# Side-chain swaps in a minibinder against a DUF7041 domain-containing protein

The target is a DUF7041 domain-containing protein from Araneoidea.

Target sequence: MPNDQSASIARVAMKAPPFWRANPALWFRQIESQFTLVGVTSEITKFHHIVAALQPEELEVVGDIMLNPPADEPYDALRKRLCSQYADFEEQRLRDLISGMQLGDRKPSRLLWK

Starting binder sequence: SSSSLSSSERARRRRERLARIIERFYDYIAENIAPMQAMGMSPEEIREEVREQRRQFNRLLREVFAAQ

Structure prediction before any mutation:
Amino acid sequence: MPNDQSASIARVAMKAPPFWRANPALWFRQIESQFTLVGVTSEITKFHHIVAALQPEELEVVGDIMLNPPADEPYDALRKRLCSQYADFEEQRLRDLISGMQLGDRKPSRLLWK
Amino acid sequence: SSSSLSSSERARRRRERLARIIERFYDYIAENIAPMQAMGMSPEEIREEVREQRRQFNRLLREVFAAQ
Repeated sequence: MPNDQSASIARVAMKAPPFWRANPALWFRQIESQFTLVGVTSEITKFHHIVAALQPEELEVVGDIMLNPPADEPYDALRKRLCSQYADFEEQRLRDLISGMQLGDRKPSRLLWK
Repeated sequence: SSSSLSSSERARRRRERLARIIERFYDYIAENIAPMQAMGMSPEEIREEVREQRRQFNRLLREVFAAQ
């Protein structure tokens, strides 16, 4: 029975890397590659994998989809929602990292704000 | 006690501030490494993504410093 353990470990390792808010499009591209490698093709199965990878804050973003999943493409609905809601997250997070050092409030006030 | 900072003290505060910003950025990058590895990205793919994030960080950093 050589290598049975390796295949089992690969499937477990695919389970639930944290959702990557910084680049959702890349995260989904990589997870879809993993779905292909392990043979996951069902929309509802993919849906459950995504939900398992989400933190409570992200679950709130998709709460309506969780309560009333589309019958046809529940995974696609999650993907579109998460990508659109976090589209600017990386930029905003980086601005917060910089501005948390006593610069943050000036930039929003100045720029949008101008 | 002083309500105003000397030139040397302001320079020190700026260096400490920048060091903390850079540390936070590397912590942010480090948090992203494990997800990328768990998703099966190669070391080269990860380096490329980190490089892109660093470019974005440097661009934003320059924008903020220019607004000073």

All structures and changes in binding described here are computed predictions, not experimental observations.

## Q56R

What happens when Q56, in the binder's second helix, becomes arginine?

Prediction: Q56R is expected to enhance affinity, and this variant becomes the reference, the best design so far and the basis for further swaps. Q56 rests against target E90 and L94, whereas R56 only grazes L94. The binder shifts, its R24 forming a salt bridge with target D105 and its Y28 a hydrogen bond with target E90. The gain may come from this rearrangement.

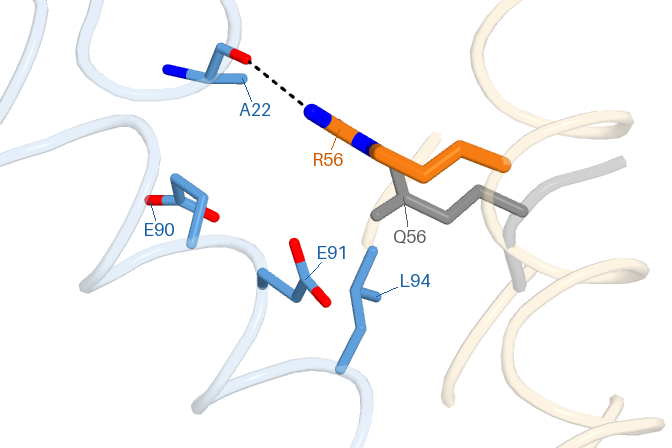
Q56R, with the old side chain in gray, the new in orange, and target A22, E90, E91 and L94 in blue. Here and below, any dashes link polar atoms that lie close in one sampled model; the text goes by what most predictions agree on, which may be fewer bonds.

## F25W

Does a larger aromatic ring at position 25, in the binder's first helix, matter?

Prediction: F25W leaves predicted binding about the same, so F25 stays. Either ring only brushes target L94 and L97. Binder Y28 gains packing against target R93 and L97 while salt bridges to target D105 disappear, changes that may offset each other.

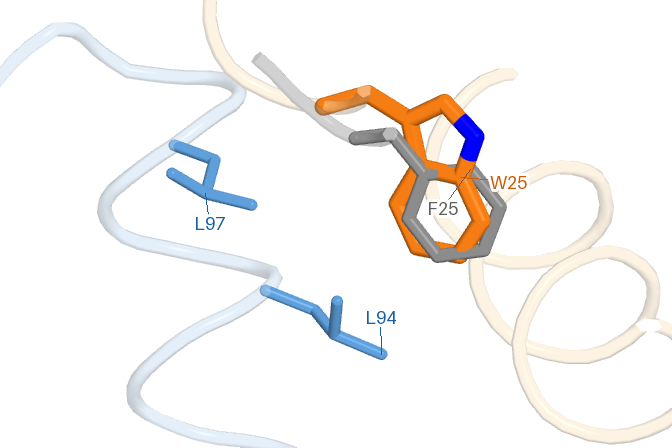
F25W beside target L94 and L97.

## L60Y

How does tyrosine compare with L60 in the binder's second helix?

Prediction: L60Y is strongly disfavored by the calculation and is dropped. Both side chains contact target E91, L94 and R95, but with tyrosine the binder moves, losing its salt bridges to target D105 and the hydrogen bond from its N32 to target W20. The larger ring probably fits only by displacing the binder.

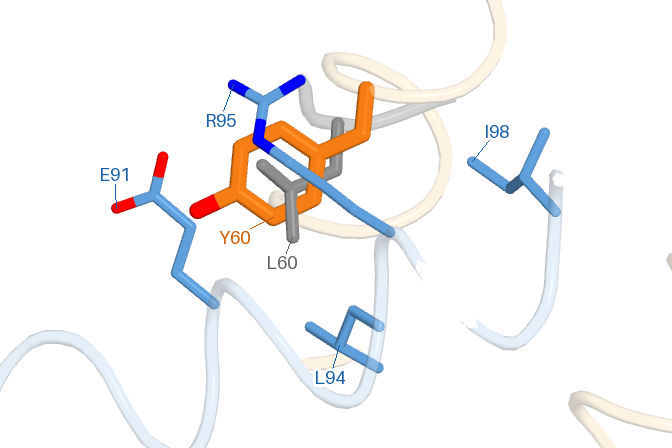
L60Y with target E91, L94, R95 and I98.

## N32Y and E63W

What follows from placing an aromatic residue in each binder helix?

Prediction: N32Y with E63W is predicted to weaken binding greatly, and neither is kept. In the reference, binder N32 hydrogen-bonds to target W20, and binder E63 pairs with target R95. The variant cannot be placed reliably on the target, so its contacts are unknown. Losing those polar interactions is a plausible cause, though neither swap can be singled out.

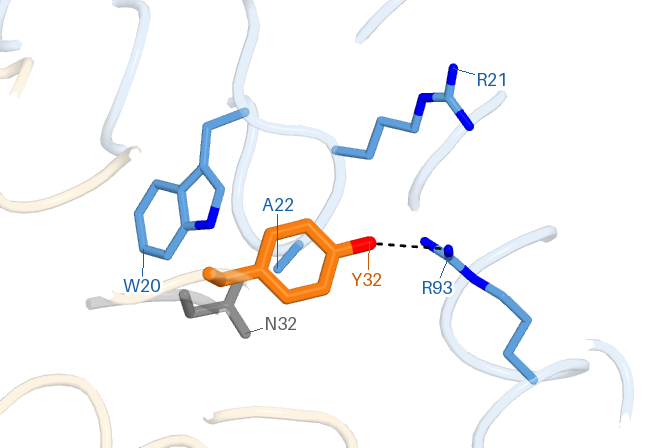
N32Y near target W20, R21, A22 and R93.

## P35A and V64H

What if the binder takes alanine at first-helix position 35 and histidine at second-helix position 64?

Prediction: P35A with V64H is superior by the score and becomes the reference. Position 35 still touches target W20, and position 64 target I98. Binder R56 gains a salt bridge with target E90 and binder Y28 settles against target R93 and L97, while the bridges to target D105 go. Removing proline may steady the helix, but the two contributions cannot be separated.

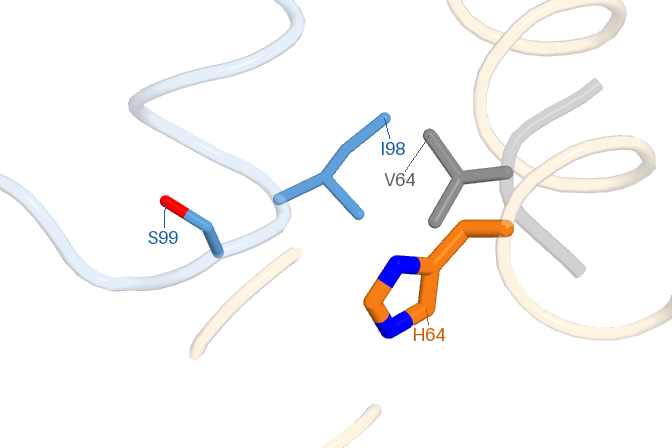
V64H next to target I98 and S99.

## R24N, Y28L and A35V

How does the binder respond to these swaps along its first helix?

Prediction: R24N, Y28L and A35V together make little difference to expected affinity, and the reference stands. N24 lacks the arginine's hydrogen bond to the backbone of target L97. L28 keeps target R93 but gives up E90, L94 and L97, and V35 stays against target W20. New links from binder E31 to target R93 and binder N32 to target E90 may compensate.

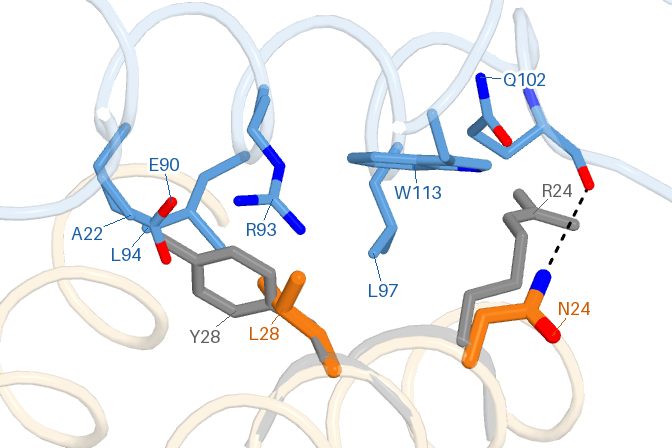
Y28L and R24N among target E90, R93, L94, L97 and Q102.

## Y26K, Y28N and E49Q

What comes of replacing two first-helix tyrosines and a second-helix glutamate in the binder?

Prediction: Y26K, Y28N and E49Q are jointly predicted to strengthen binding, and all enter the reference. Position 26 has no lasting target contact before or after. N28 trades broad aromatic packing for a hydrogen bond to target E90. Q49 stays on target L26, lets go of W20 and N23, and removes a negative charge near E90.

Binder N32 also bonds to target E90, and binder E31 pairs with target R93, although binder R56 loses its salt bridge. Neutral amides may suit the acidic E90 because they donate hydrogen bonds without repelling it, but the credit belongs to the set.

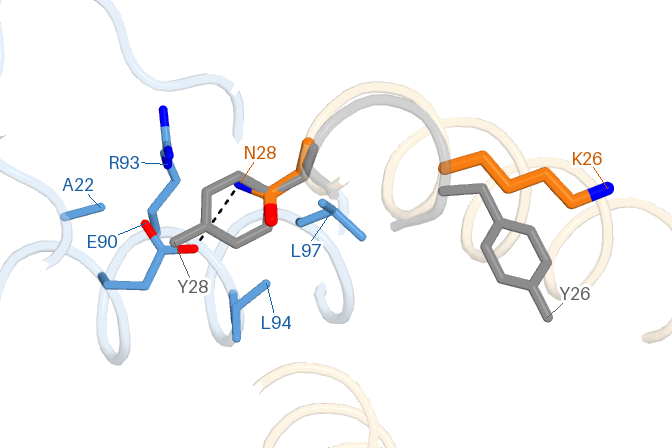
Y28N and Y26K, shown with target E90, R93, L94 and L97.

## Q53M

Does methionine in place of Q53, in the binder's second helix, change anything?

Prediction: The calculation rates Q53M about level with the reference, which keeps Q53. Glutamine scarcely reaches target W20, while methionine lies against it. A flexible, nonpolar chain suits an indole ring, yet this added contact brings no clear benefit.

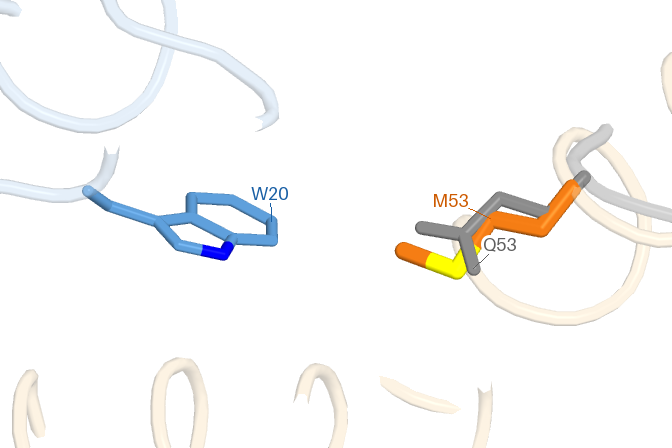
Q53M beside target W20.

## R17D, N32I and Q53I

What is the effect of aspartate at binder position 17, plus an isoleucine in each helix?

Prediction: R17D, N32I and Q53I are expected to reduce affinity sharply and are discarded. I32 still touches target W20 but cannot make the asparagine's hydrogen bonds to W20 and E90, and binder N28 also loses its bond to E90. D17 gains contact with target M101, and I53 with target E90. The lost hydrogen bonds may outweigh the new packing, though no swap is isolated.

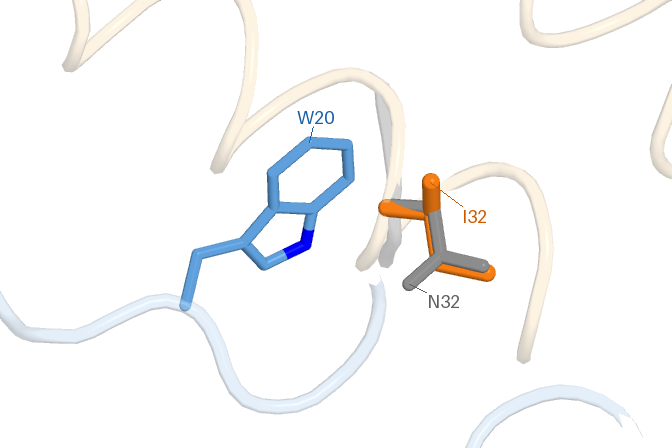
N32I at target W20, with the old binder overlaid on the new pose.

## R17E and M39A

How does the binder fare with a charge reversal and a shortened side chain in its first helix?

Prediction: R17E with M39A is far inferior by the score, so the reference holds. Position 17 has no persistent target contact in either form. Binder M39 nestles among target P17, W20, W27 and Q30, whereas alanine retains only P17 and a backbone hydrogen bond to Q30. Emptying this largely nonpolar site seems the likelier cause, although a charge effect remains possible.

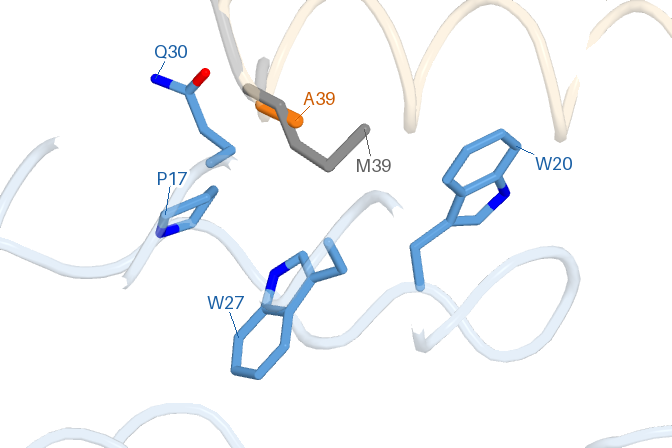
M39A among target P17, W20, W27 and Q30.

## R24K

What does exchanging one positive residue for another do at position 24 of the binder's first helix?

Prediction: R24K has little effect on computed binding and is not adopted. Lysine keeps the packing against target L97 but loses the hydrogen bond to its backbone, suggesting that this bond contributes little.

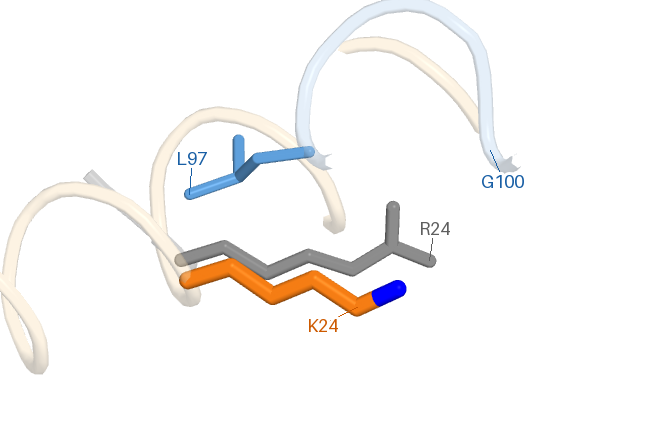
R24K near target L97 and G100.

## M39Y and Q49E

What if binder M39 becomes tyrosine while position 49 returns to glutamate?

Prediction: M39Y with Q49E is predicted to weaken binding substantially, and both are left behind. Y39 keeps the methionine's partners and adds a hydrogen bond to the backbone of target P18. E49 regains its bond to target N23, but binder N32 loses its bond to target E90. These contacts do not readily explain so large a drop; a rigid ring or the restored negative charge could contribute.

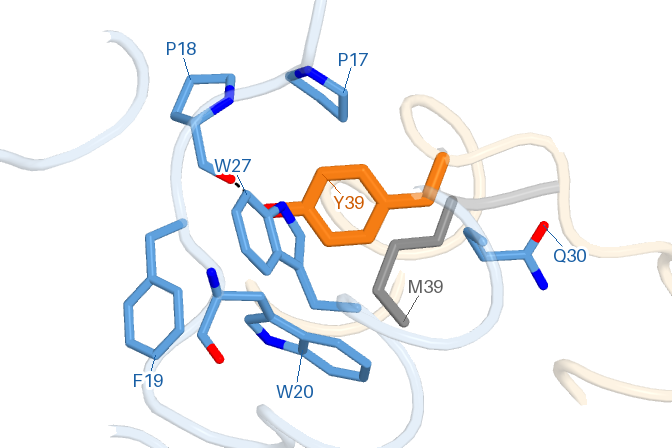
M39Y with target P17, P18, F19, W20, W27 and Q30.

## R56A, R59K and L61F

How do these swaps along the binder's second helix play out?

Prediction: R56A, R59K and L61F together roughly tie with the reference in the calculation and are not retained. A56 largely withdraws from target L94. K59 loses the arginine's salt bridge to target E91, but also its unfavorable proximity to target R95. F61 covers target I98 as leucine does, and binder F25 gains contact with target L97, so losses and gains may balance.

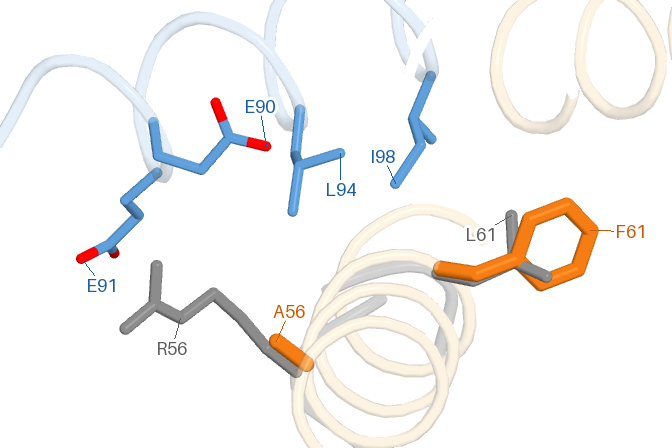
R56A and L61F with target E90, E91, L94 and I98.

## L60A

What happens when L60, in the binder's second helix, is trimmed to alanine?

Prediction: L60A is expected to reduce affinity, so leucine stays. Alanine gives up target E91, L94 and R95 and only skims I98. Binder N28 and R59 also lose their polar links to target E90 and E91, respectively. Taken with L60Y, this suggests a site suited to a medium-sized nonpolar side chain.

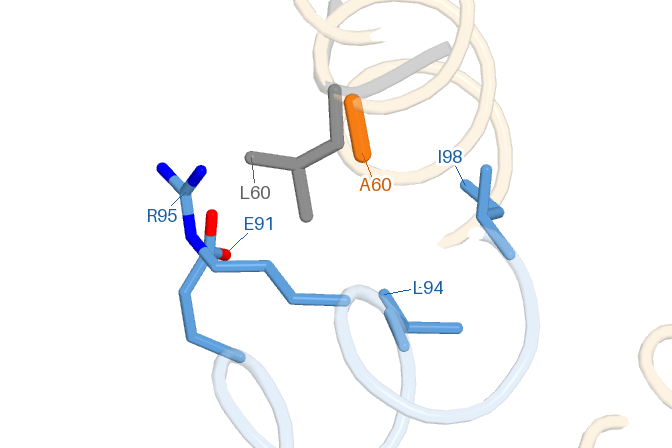
L60A facing target E91, L94, R95 and I98.

## R59K and H64F

Do lysine at 59 and phenylalanine at 64, both in the binder's second helix, alter binding?

Prediction: With R59K and H64F, modelled affinity is about unchanged, and the reference remains. K59 again disengages from target E91 and R95, and binder E63 loses its bridge to R95. F64 lies against target I98 and S99 just as histidine does. These salt bridges appear dispensable in this combination.

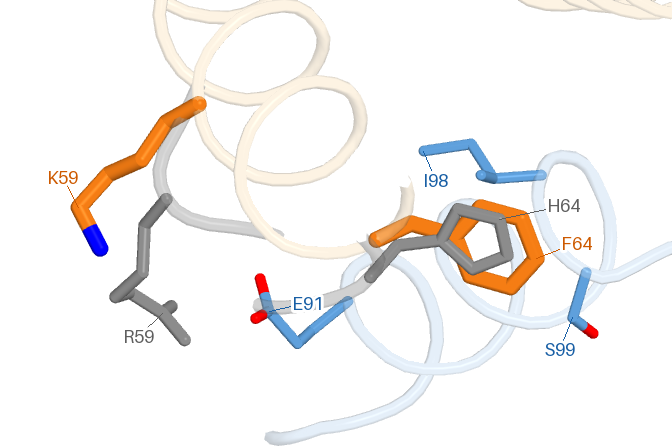
H64F and R59K beside target E91, I98 and S99.

## M36V and M39L

What results from exchanging two methionines in the binder's first helix for branched side chains?

Prediction: The calculation heavily disfavors M36V with M39L, and both methionines stay. In the reference both touch target W20, with M39 also reaching P17, W27 and Q30. No dependable bound arrangement emerges for the variant. Methionine's length and flexibility may matter here, but either swap could be responsible.

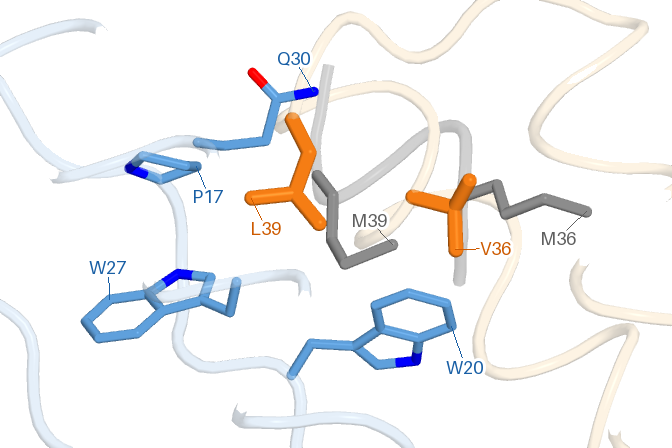
M39L and M36V near target P17, W20, W27 and Q30.

## E31P

How does proline behave in place of E31 in the binder's first helix?

Prediction: E31P is predicted to weaken binding severely and is rejected. Glutamate forms a salt bridge with target R93, while proline makes no sustained target contact. Proline also lacks the backbone hydrogen-bond donor a helix uses, so it may disturb the segment carrying binder N28 and N32.

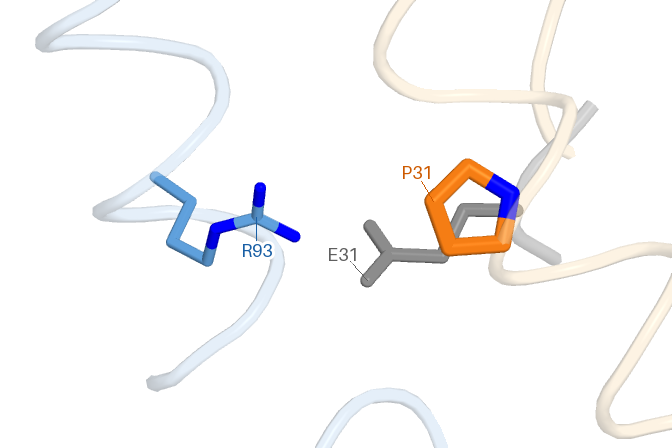
E31P opposite target R93.

## The resulting design

The best design overall carries Y26K, Y28N, P35A, E49Q, Q56R and V64H. It is far superior to the starting binder by the score, and its interface is modelled with confidence.

Final binder sequence: SSSSLSSSERARRRRERLARIIERFKDNIAENIAAMQAMGMSPEEIREQVREQRRRFNRLLREHFAAQ

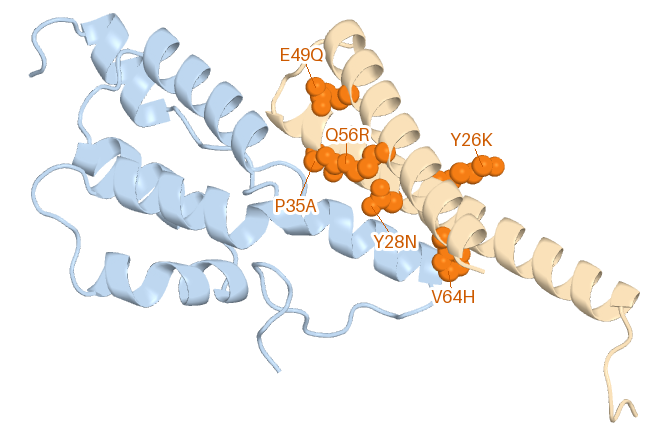
The whole final complex, with the target pale blue, the binder pale orange and the side chains that differ from the start as orange spheres.

## What does this target want from a binder?

Around target W20 and W27, the predictions favor flexible, nonpolar methionine at binder position 39, alongside M36. Every variant replacing M39 fares much worse, although each carries another swap. Near target E90 and R93, they favor neutral amides at binder positions 28, 32 and 49, judged in combinations, and glutamate over proline at 31.

Against target E91, L94 and R95, the preferred residue at binder position 60 is leucine, ahead of both alanine and tyrosine. Binder I21, F57, L61 and H64 cover target I98, and positions 61 and 64 accept phenylalanine in the combinations tried. Binder positions 24, 25, 53 and 59 also tolerate some change.

The predictions argue against resizing binder L60, putting proline at 31, or giving up the hydrogen-bonding N32 or the pliable M39. Added contacts alone do not guarantee stronger predicted binding.